The target was a KGK domain-containing protein from Cyanophyceae, and the sequence used may be a single domain of it. The site was a largely helical surface with adjoining loops, mixing polar and hydrophobic side chains.

Target sequence: MNNGFERIEADNVLCVNTNTQRLLINHSTFQVGEFINRMQAQVGATGEQIKWFSEGIDCKVLRPGANWKQGKVRVTLEFCPDEPESPLEDIRQQLKEDDS

Starting antibody Fv: VH: DVQLQESGPSLVKPSQTLSLTCSVTGDSIANNYNSWIRKFPGNRLEYMGYVTAFEIIYYNPSLKSRISITRDTSKNQYYLDLNSVTTEDTATYYCANNFDDYWGQGTLVTVSA VL: DIVLTQSPATLSVTPGNSVSLSCRASQSVLNYLHWYQQKSHESPRLLIKYATTRESGIPSRFRGRGRGTRFRLSINSVETEDFGMYFCQQQFDRPFTFGGGTKLEIK

A model of the two together, with the target as the first chain:
Amino acid sequence: MNNGFERIEADNVLCVNTNTQRLLINHSTFQVGEFINRMQAQVGATGEQIKWFSEGIDCKVLRPGANWKQGKVRVTLEFCPDEPESPLEDIRQQLKEDDS
Amino acid sequence: DVQLQESGPSLVKPSQTLSLTCSVTGDSIANNYNSWIRKFPGNRLEYMGYVTAFEIIYYNPSLKSRISITRDTSKNQYYLDLNSVTTEDTATYYCANNFDDYWGQGTLVTVSA
Amino acid sequence: DIVLTQSPATLSVTPGNSVSLSCRASQSVLNYLHWYQQKSHESPRLLIKYATTRESGIPSRFRGRGRGTRFRLSINSVETEDFGMYFCQQQFDRPFTFGGGTKLEIK
């Protein structure tokens, strides 16, 4: 279920202004990849375990009511905007739906 | 700014325990990656071990029966104990958080009778 | 243990010329390879992290490249403050290891 959180890319930049909310990185502005690298180091992941924080670990998943499916699993960050994207983008989506 | 400083004896006799303290200012060690690195005569560097913010501890296998790295977050200090030293343990010892490039100035420890 | 072999051991250069330092790993370390500079009587200083990323405050004349087993540190137009020792270090797998170093000296 998507709860409004979306995938964020390693080269995207985050800013956490409030000192007491910072985790792993003591300055306000950082790339997502920098945070992931710090987490990898702090949990002591090395060798093949590093793939948990990059391209993923080969695994299979079992969803309720389904068969096992092969894939990869990894750790990353997600971002949830407080407000919807541009009102103009909302208008564009509405126009596309009306056109059809 | 974050500063690290090593302290302890500069001369230790063979078979004794080498004990060093790293004192940290400007950040809490509880949130840091706390390591010890030494440089032998002849410019060879050796990564001795570390303790992470999640209390993950690792020791170089060449030292694992002799090394202990501990910390005291209330004093903002972490420690190196190296048991049963020999003259081959003569080196400059650094405490470091080498992800953020914070190093102590280094302390030369000579192991000699 | 992952062995890092640095070459050359000593590199003599006239200021203003460019140089390239080599670091080879005995097995892949992906991009978990870092470069340090150490001048006489100083602590090591991180130059490049994760093979290619310059640390804050490091001049743009320092460039890192490579992945896997072959890495290089380039210094364009060497300046007098650049002379000293250069070490590569891997943090891909334990034990974390350093190369033997390259001494950069004035010709």
């Amino acid at each position: 279920m998507n709860n409004g959180f979306e995938r964020i890319e390693a080269d995207n930049v985050l800013c956490v202004n409030t000192n007491t909310q910072r985790l792993l990185i003591n300055h306000s502005t950082f790339q997502v990849g920098e945070f992931i690298n710090r987490m990898q180091a702090q949990v002591g992941a090395t060798g093949e375990q590093i793939k948990w924080f990059s391209e993923g670990i080969d695994c299979k998943v079992l969803r309720p009511g389904a068969n096992w499916k092969q894939g990869k699993v990894r750790v990353t960050l997600e971002f949830c905007p407080d407000e919807p994207e541009s009102p103009l983008e909302d208008i564009r989506q509405q126009l596309k739906e009306d056109d059809s | 700014d974050v500063q690290l400083q090593e302290s302890g004896p500069s001369l230790v006799k063979p078979s004794q325990t080498l004990s060093l303290t790293c004192s940290v200012t400007g950040d809490s060690i509880a949130n840091n990656y706390n390591s010890w690195i030494r440089k032998f005569p002849g410019n060879r560097l050796e990564y001795m071990g570390y303790v992470t913010a999640f209390e993950i501890i690792y020791y170089n296998p060449s030292l694992k029966s002799r090394i202990s790295i501990t910390r005291d977050t209330s004093k903002n200090q972490y420690y190196l104990d190296l048991n049963s030293v020999t003259t081959e343990d003569t080196a400059t010892y650094y405490c470091a958080n080498n992800f953020d490039d914070y190093w102590g100035q280094g302390t030369l420890v000579t192991v000699s009778a | 243990d992952i062995v890092l072999t640095q070459s050359p051991a000593t590199l003599s250069v006239t200021p203003g010329n460019s140089v390239s330092l080599s670091c080879r790993a005995s097995q892949s370390v992906l991009n978990y390879l870092h470069w340090y500079q150490q001048k006489s009587h100083e602590s090591p200083r991180l130059l490049i992290k994760y093979a290619t990323t310059r640390e804050s405050g490091i001049p743009s004349r320092f460039r890192g490249r490579g992945r896997g087993t072959r890495f290089r540190l380039s210094i364009n137009s060497v300046e007098t403050e650049d002379f000293g020792m250069y070490f590569c270090q891997q943090q891909f797998d334990r034990p974390f290891t350093f190369g033997g170093g390259t001494k950069l000296e004035i010709k």

All structures and binding outcomes described here were computed, not measured. Numbering is sequential along each chain; binder residues carry VH or VL, and all others belong to the target.

In the starting model, VH T52 and VH A53 hydrogen-bonded to Q42, VH F54 and VH I56 covered V43, VH Y33 met A41, and VH F99 lay against R38 and A41. VL Y50 touched N37, and VL Y32 rested on Q40 and I50. VL F92 contacted I50 and formed a backbone hydrogen bond with G47, while VL D93 and VL R94 bonded to T46 and the G44 backbone, respectively. Each variant was made from the best design so far, called the parent.

## Variant 1

Predicted affinity for the VH Y33D/F54W, VL Y50I/F92L variant went down sharply. The four original aromatics had contacted A41, Q42/V43, N37 and G47/I50, respectively. Removing three rings and enlarging the fourth may have spoiled the fit, but no reliable pose emerged to show how.

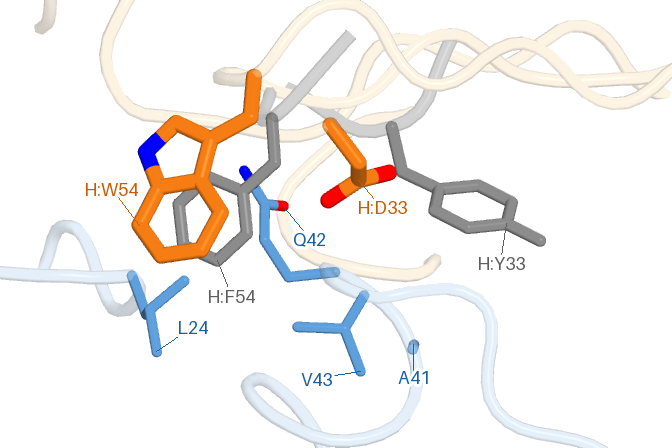
VH F54W and Y33D near target L24, A41, Q42 and V43, with old side chains gray, new ones orange and target residues blue. Only one of the repeated predictions is pictured each time, with dashes for its possible hydrogen bonds; the text follows the consensus of the predictions, so the two can differ.

## Variant 2

The computed verdict on VH F99W with VL L30F/Y32L/D93E was strongly detrimental. The mutations added bulk beside R38 and A41, enlarged a residue at the edge of I50, removed the ring on Q40 and lengthened the hydrogen-bond partner of T46. The variant could not be placed with confidence, leaving the cause unresolved.

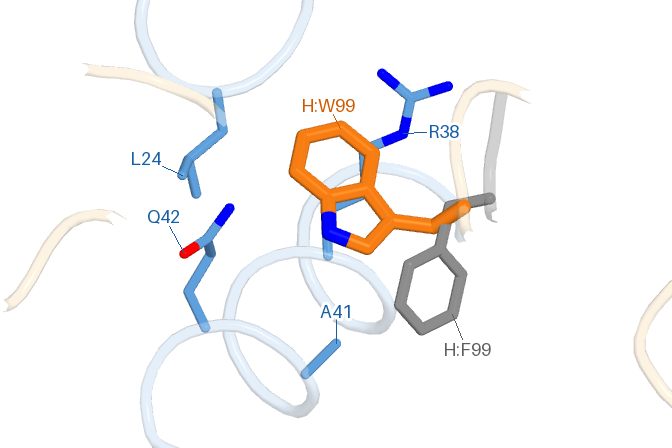
VH F99W with target L24, R38, A41 and Q42.

## Variant 3

VH A53L/F99L with VL L30F/Y50M: a far worse predicted binder. In the parent, the VH A53 backbone bonded to Q42, VH F99 covered R38 and A41, VL L30 grazed I50, and VL Y50 met N37. The new arrangement was too uncertain to yield contacts, and no single mutation could be blamed.

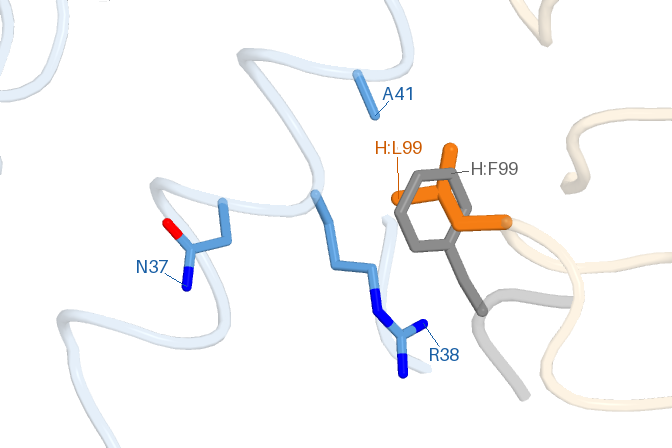
VH F99L, laid onto the parent's pose, with target N37, R38 and A41.

## Variant 4

Relative to the parent, VH N32D/I56V with VL F92Y was predicted to favor complex formation. VL Y92 kept the backbone bond to G47 and the packing against G47 and I50, as suits a substitution that preserves the ring. The smaller VH V56 still reached V43, and VH D32 remained marginal to Q42. Elsewhere, VH F99 gained contact with Q42, but these modest differences did not clearly explain the improvement. The variant became the parent.

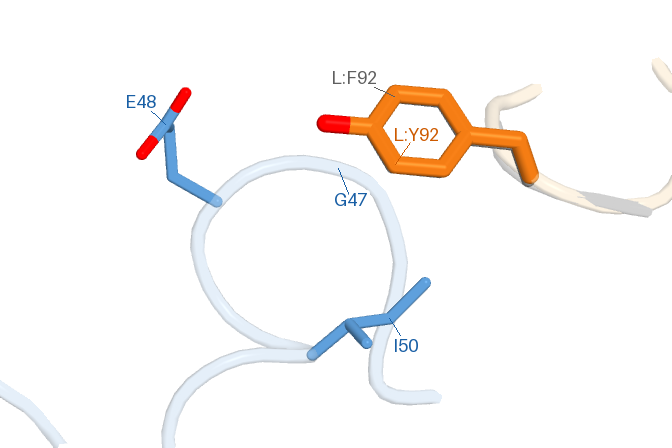
VL F92Y with target G47, E48 and I50.

## Variant 5

For the VH Y33I/D101I, VL Y92L/D93L variant, the modelled strength of binding shrank greatly. In the parent, VH D101 formed a salt bridge with R38 and VL D93 hydrogen-bonded to T46, interactions that aliphatic side chains cannot supply. The rings against A41 and G47/I50 were also removed. Either kind of loss could have mattered, and there was no dependable pose to distinguish them.

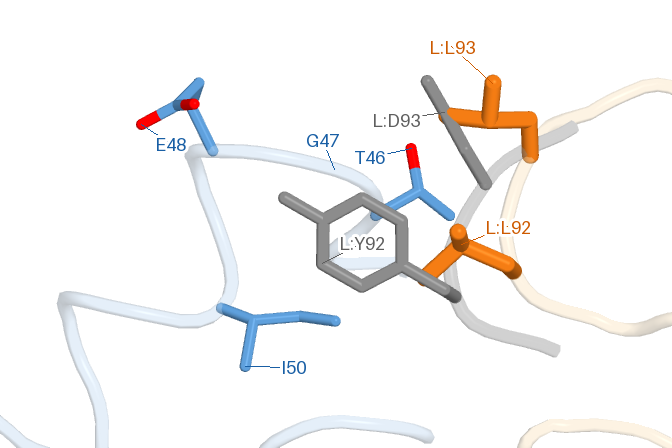
VL Y92L and D93L with target T46, G47, E48 and I50.

## Variant 6

The VH Y33L/N34Y/V56I, VL Y32F variant was expected to bind less strongly. VL F32 still lay against Q40 and I50 but, lacking the hydroxyl, lost the hydrogen bond to Q40. VH L33 and VH I56 preserved contact with A41 and V43, and VH position 34 had no stable contact before or after. Q42 gained a hydrogen bond from VH D32 but lost one from the VH N31 backbone, along with VH F99 packing. Poorer engagement of these two target glutamines was a plausible cause.

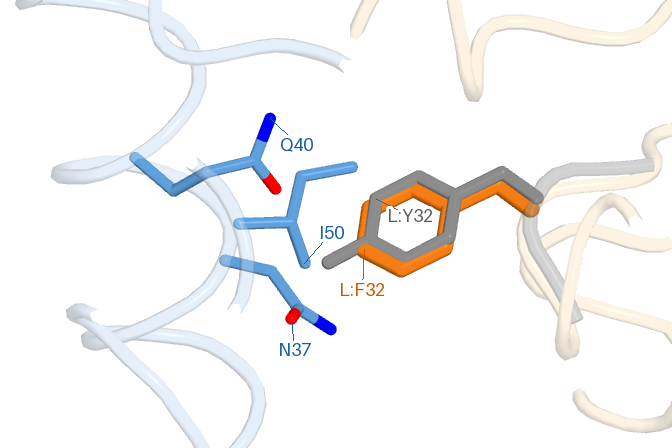
VL Y32F with target N37, Q40 and I50.

## Variant 7

Predicted affinity for the VH Y33R/F99L, VL Y32Q/D93N variant went up. VL Q32 retained the Q40 hydrogen bond and I50 contact, suggesting that an amide could stand in for tyrosine. VH L99 still covered R38 and A41, though not Q42. VH R33 only brushed A41 and Q42, and T46 lost both its bond to VL position 93 and its contact with VL F96.

Elsewhere, VL Y92 gained a hydrogen bond to E48, framework VL R67 formed a salt bridge with E55, and VH F54 reached L24. The benefit may therefore have come from a small resettling of the interface. All four mutations were carried forward.

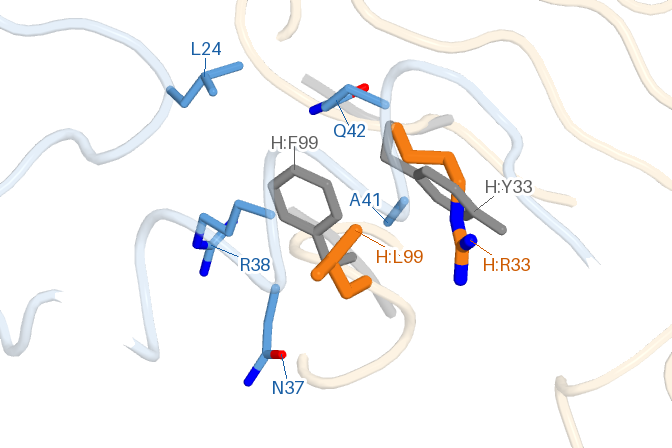
VH F99L and Y33R with target L24, N37, R38, A41 and Q42.

## Variant 8

The computed verdict on VH F54L/Y58K/N98D with VL R94L was beneficial. VH L54 kept Q42 and V43 while giving up L24 and M39, and VH K58 came just within reach of G44. VH D98 lost the asparagine's hydrogen bond to R38, but VH D100 gained a salt bridge to that arginine. VL L94 relinquished the contacts with G44 and T46, and VH D27 no longer packed against N26.

A more acidic CDR-H3 may have suited the positive charge of R38, although the contacts, mostly losses, explained the result poorly. This variant became the parent.

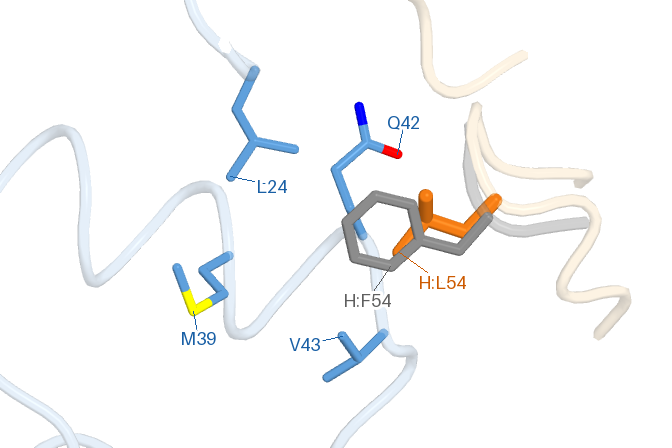
VH F54L with target L24, M39, Q42 and V43.

## Variant 9

VH D27N/T52R/L54Q: a much worse binder by prediction. VH R52 still touched Q42 but lost the threonine's hydrogen bond to its backbone, and polar VH Q54 left Q42 and V43. The VH A53 bond to Q42 and VH V56 packing on V43 also vanished, as did the faint contact of VH position 27 with N26. Long, polar side chains probably disrupted the close fit of CDR-H2.

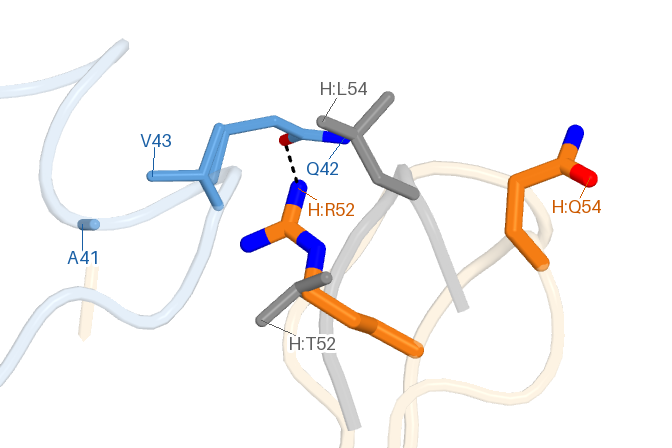
VH T52R and L54Q with target A41, Q42 and V43.

## Variant 10

Relative to the parent, VH D32H/Y50W/V56F strongly disfavored complex formation in the model. VH W50 pressed against G44, which the tyrosine had only grazed, VH F56 stayed on V43, and VH H32 remained peripheral. VL F96 regained T46, but VH L99 lost R38 and A41, and the VH N31 backbone lost its bond to Q42. The larger rings may have propped VH away from the helix.

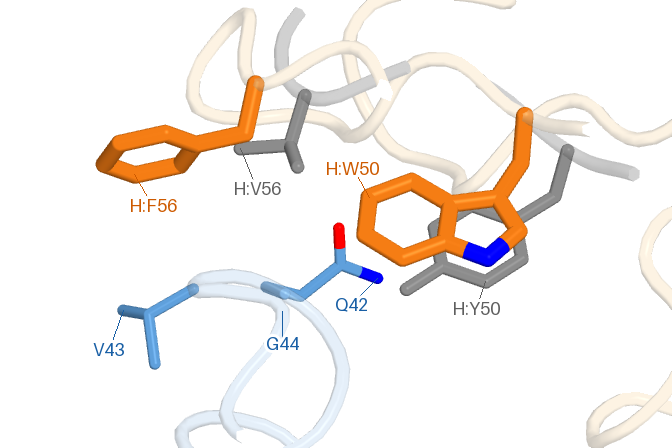
VH V56F and Y50W with target Q42, V43 and G44.

## Variant 11

For the VH T52S/L99I, VL Q32Y variant, the predicted strength of binding shrank. VH S52 preserved the threonine's interactions, and VH I99 added Q42 to its contacts with R38 and A41. VL Y32 lay against Q40 and I50 without the glutamine's hydrogen bond. VH K58 gained packing on G44 and VL N93 bonded to T46, but the bonds from VH N31 to Q42 and VL Y92 to E48 disappeared. The lost hydrogen bonds apparently outweighed the gains.

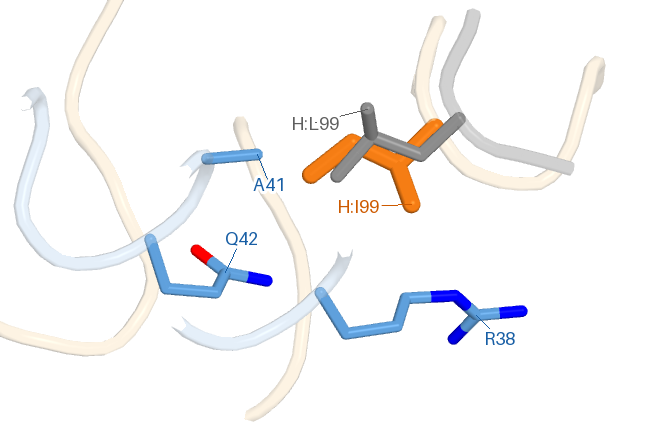
VH L99I with target R38, A41 and Q42.

## Variant 12

The VH L99F, VL Q32F/Y92F variant was expected to bind far less strongly. The phenylalanines maintained packing at all three positions, and the backbone bond to G47 survived. However, VL F32 could not hydrogen-bond to Q40, nor VL F92 to E48, and a new bond from VL N93 to T46 did not appear to compensate. This suggested that the polar ends of the two VL side chains mattered beyond the surface they covered.

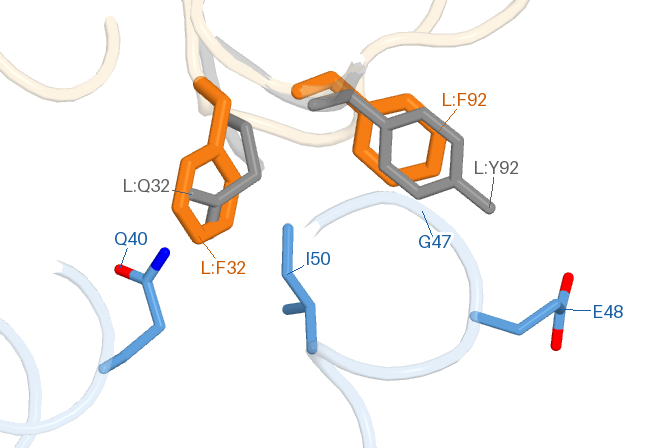
VL Y92F and Q32F with target Q40, G47, E48 and I50.

## Variant 13

Predicted affinity for the VH T52K/L54I, VL Y92M variant fell steeply. Lysine replaced the compact partner of the Q42 backbone, isoleucine changed the branching against Q42 and V43, and methionine removed the ring and hydroxyl that had engaged G47, I50 and E48. Without a trustworthy pose, these remained only candidate explanations.

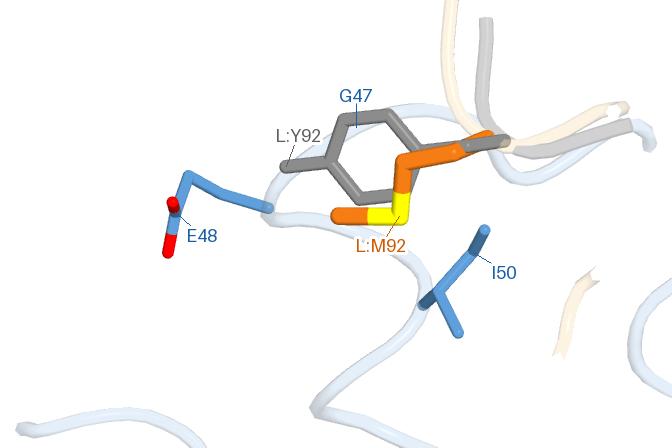
VL Y92M with target G47, E48 and I50.

## Variant 14

The computed verdict on VH L54A with VL L30P/Y92T/F96L was severely detrimental. VH A54 lost V43 and scarcely reached Q42, VL P30 lost I50, and VL L96 lost a marginal contact with T46. VL T92 kept the G47 backbone bond and I50 contact, but neither the G47 packing nor the E48 bond. The smaller side chains probably left both hydrophobic patches less well covered.

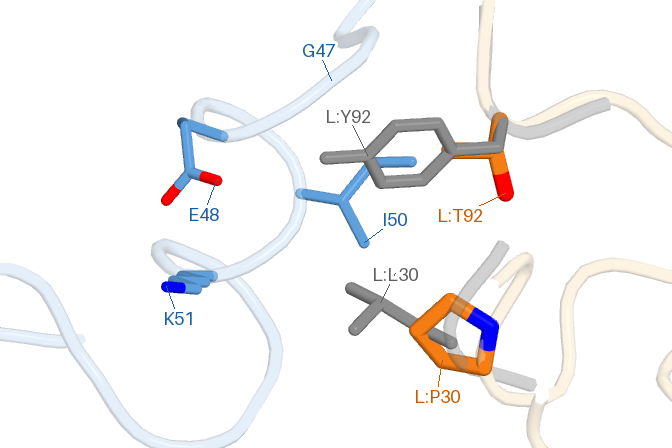
VL Y92T and L30P with target G47, E48, I50 and K51.

## Variant 15

VH N31D/D32T with VL Y50T/Y92N: a far poorer predicted binder. VL N92 retained only the backbone bond to G47, losing the packing and the E48 bond, while VL T50 merely skimmed N37. VH D31 lost the backbone bond to Q42, and VH T32 stayed peripheral. The G47 bond seemed insufficient without the surrounding interactions.

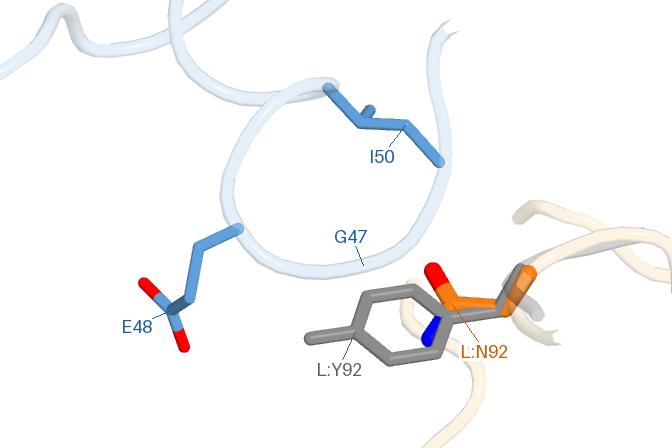
VL Y92N with target G47, E48 and I50.

## Best design and target preferences

Variant 8 was the best overall, with a confidently modelled interface and far better predicted binding than the start. It carried VH N32D/Y33R/F54L/I56V/Y58K/N98D/F99L and VL Y32Q/F92Y/D93N/R94L.

Final sequence: VH: DVQLQESGPSLVKPSQTLSLTCSVTGDSIANDRNSWIRKFPGNRLEYMGYVTALEVIKYNPSLKSRISITRDTSKNQYYLDLNSVTTEDTATYYCANDLDDYWGQGTLVTVSA VL: DIVLTQSPATLSVTPGNSVSLSCRASQSVLNQLHWYQQKSHESPRLLIKYATTRESGIPSRFRGRGRGTRFRLSINSVETEDFGMYFCQQQYNLPFTFGGGTKLEIK

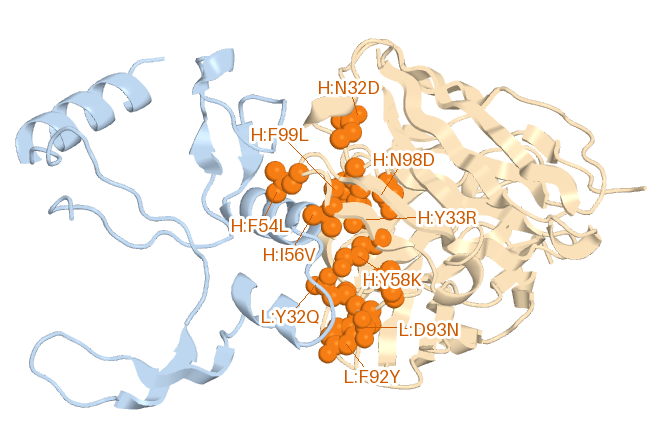
The final complex, with the target pale blue, the binder pale orange and side chains that differ from the start as orange spheres.

Because mutations always came in groups, preferences at single positions were inferences. In VH, the predictions favored a compact hydroxyl residue, VH T52, at the Q42 backbone, with further bonds to Q42 from the backbones of VH N31 and VH A53. They favored moderate aliphatic side chains, VH L54 and VH V56 over V43 and VH L99 over R38 and A41, and an acidic partner for R38 at VH D100.

In VL, they favored tyrosine at position 92, which combined packing on G47 and I50 with hydrogen bonds to G47 and E48; every variant that replaced it fared far worse. VL Q32 supplied a polar partner for Q40, VL L30 hydrophobic cover for I50, VL Y50 a ring against N37, and VL R67 a positive charge for E55.

The predictions disfavored combinations that put long basic residues at VH 52, polar or very small ones at VH 54, larger rings at VH 50 and VH 56, or side chains unable to hydrogen-bond at VL 32 and VL 92.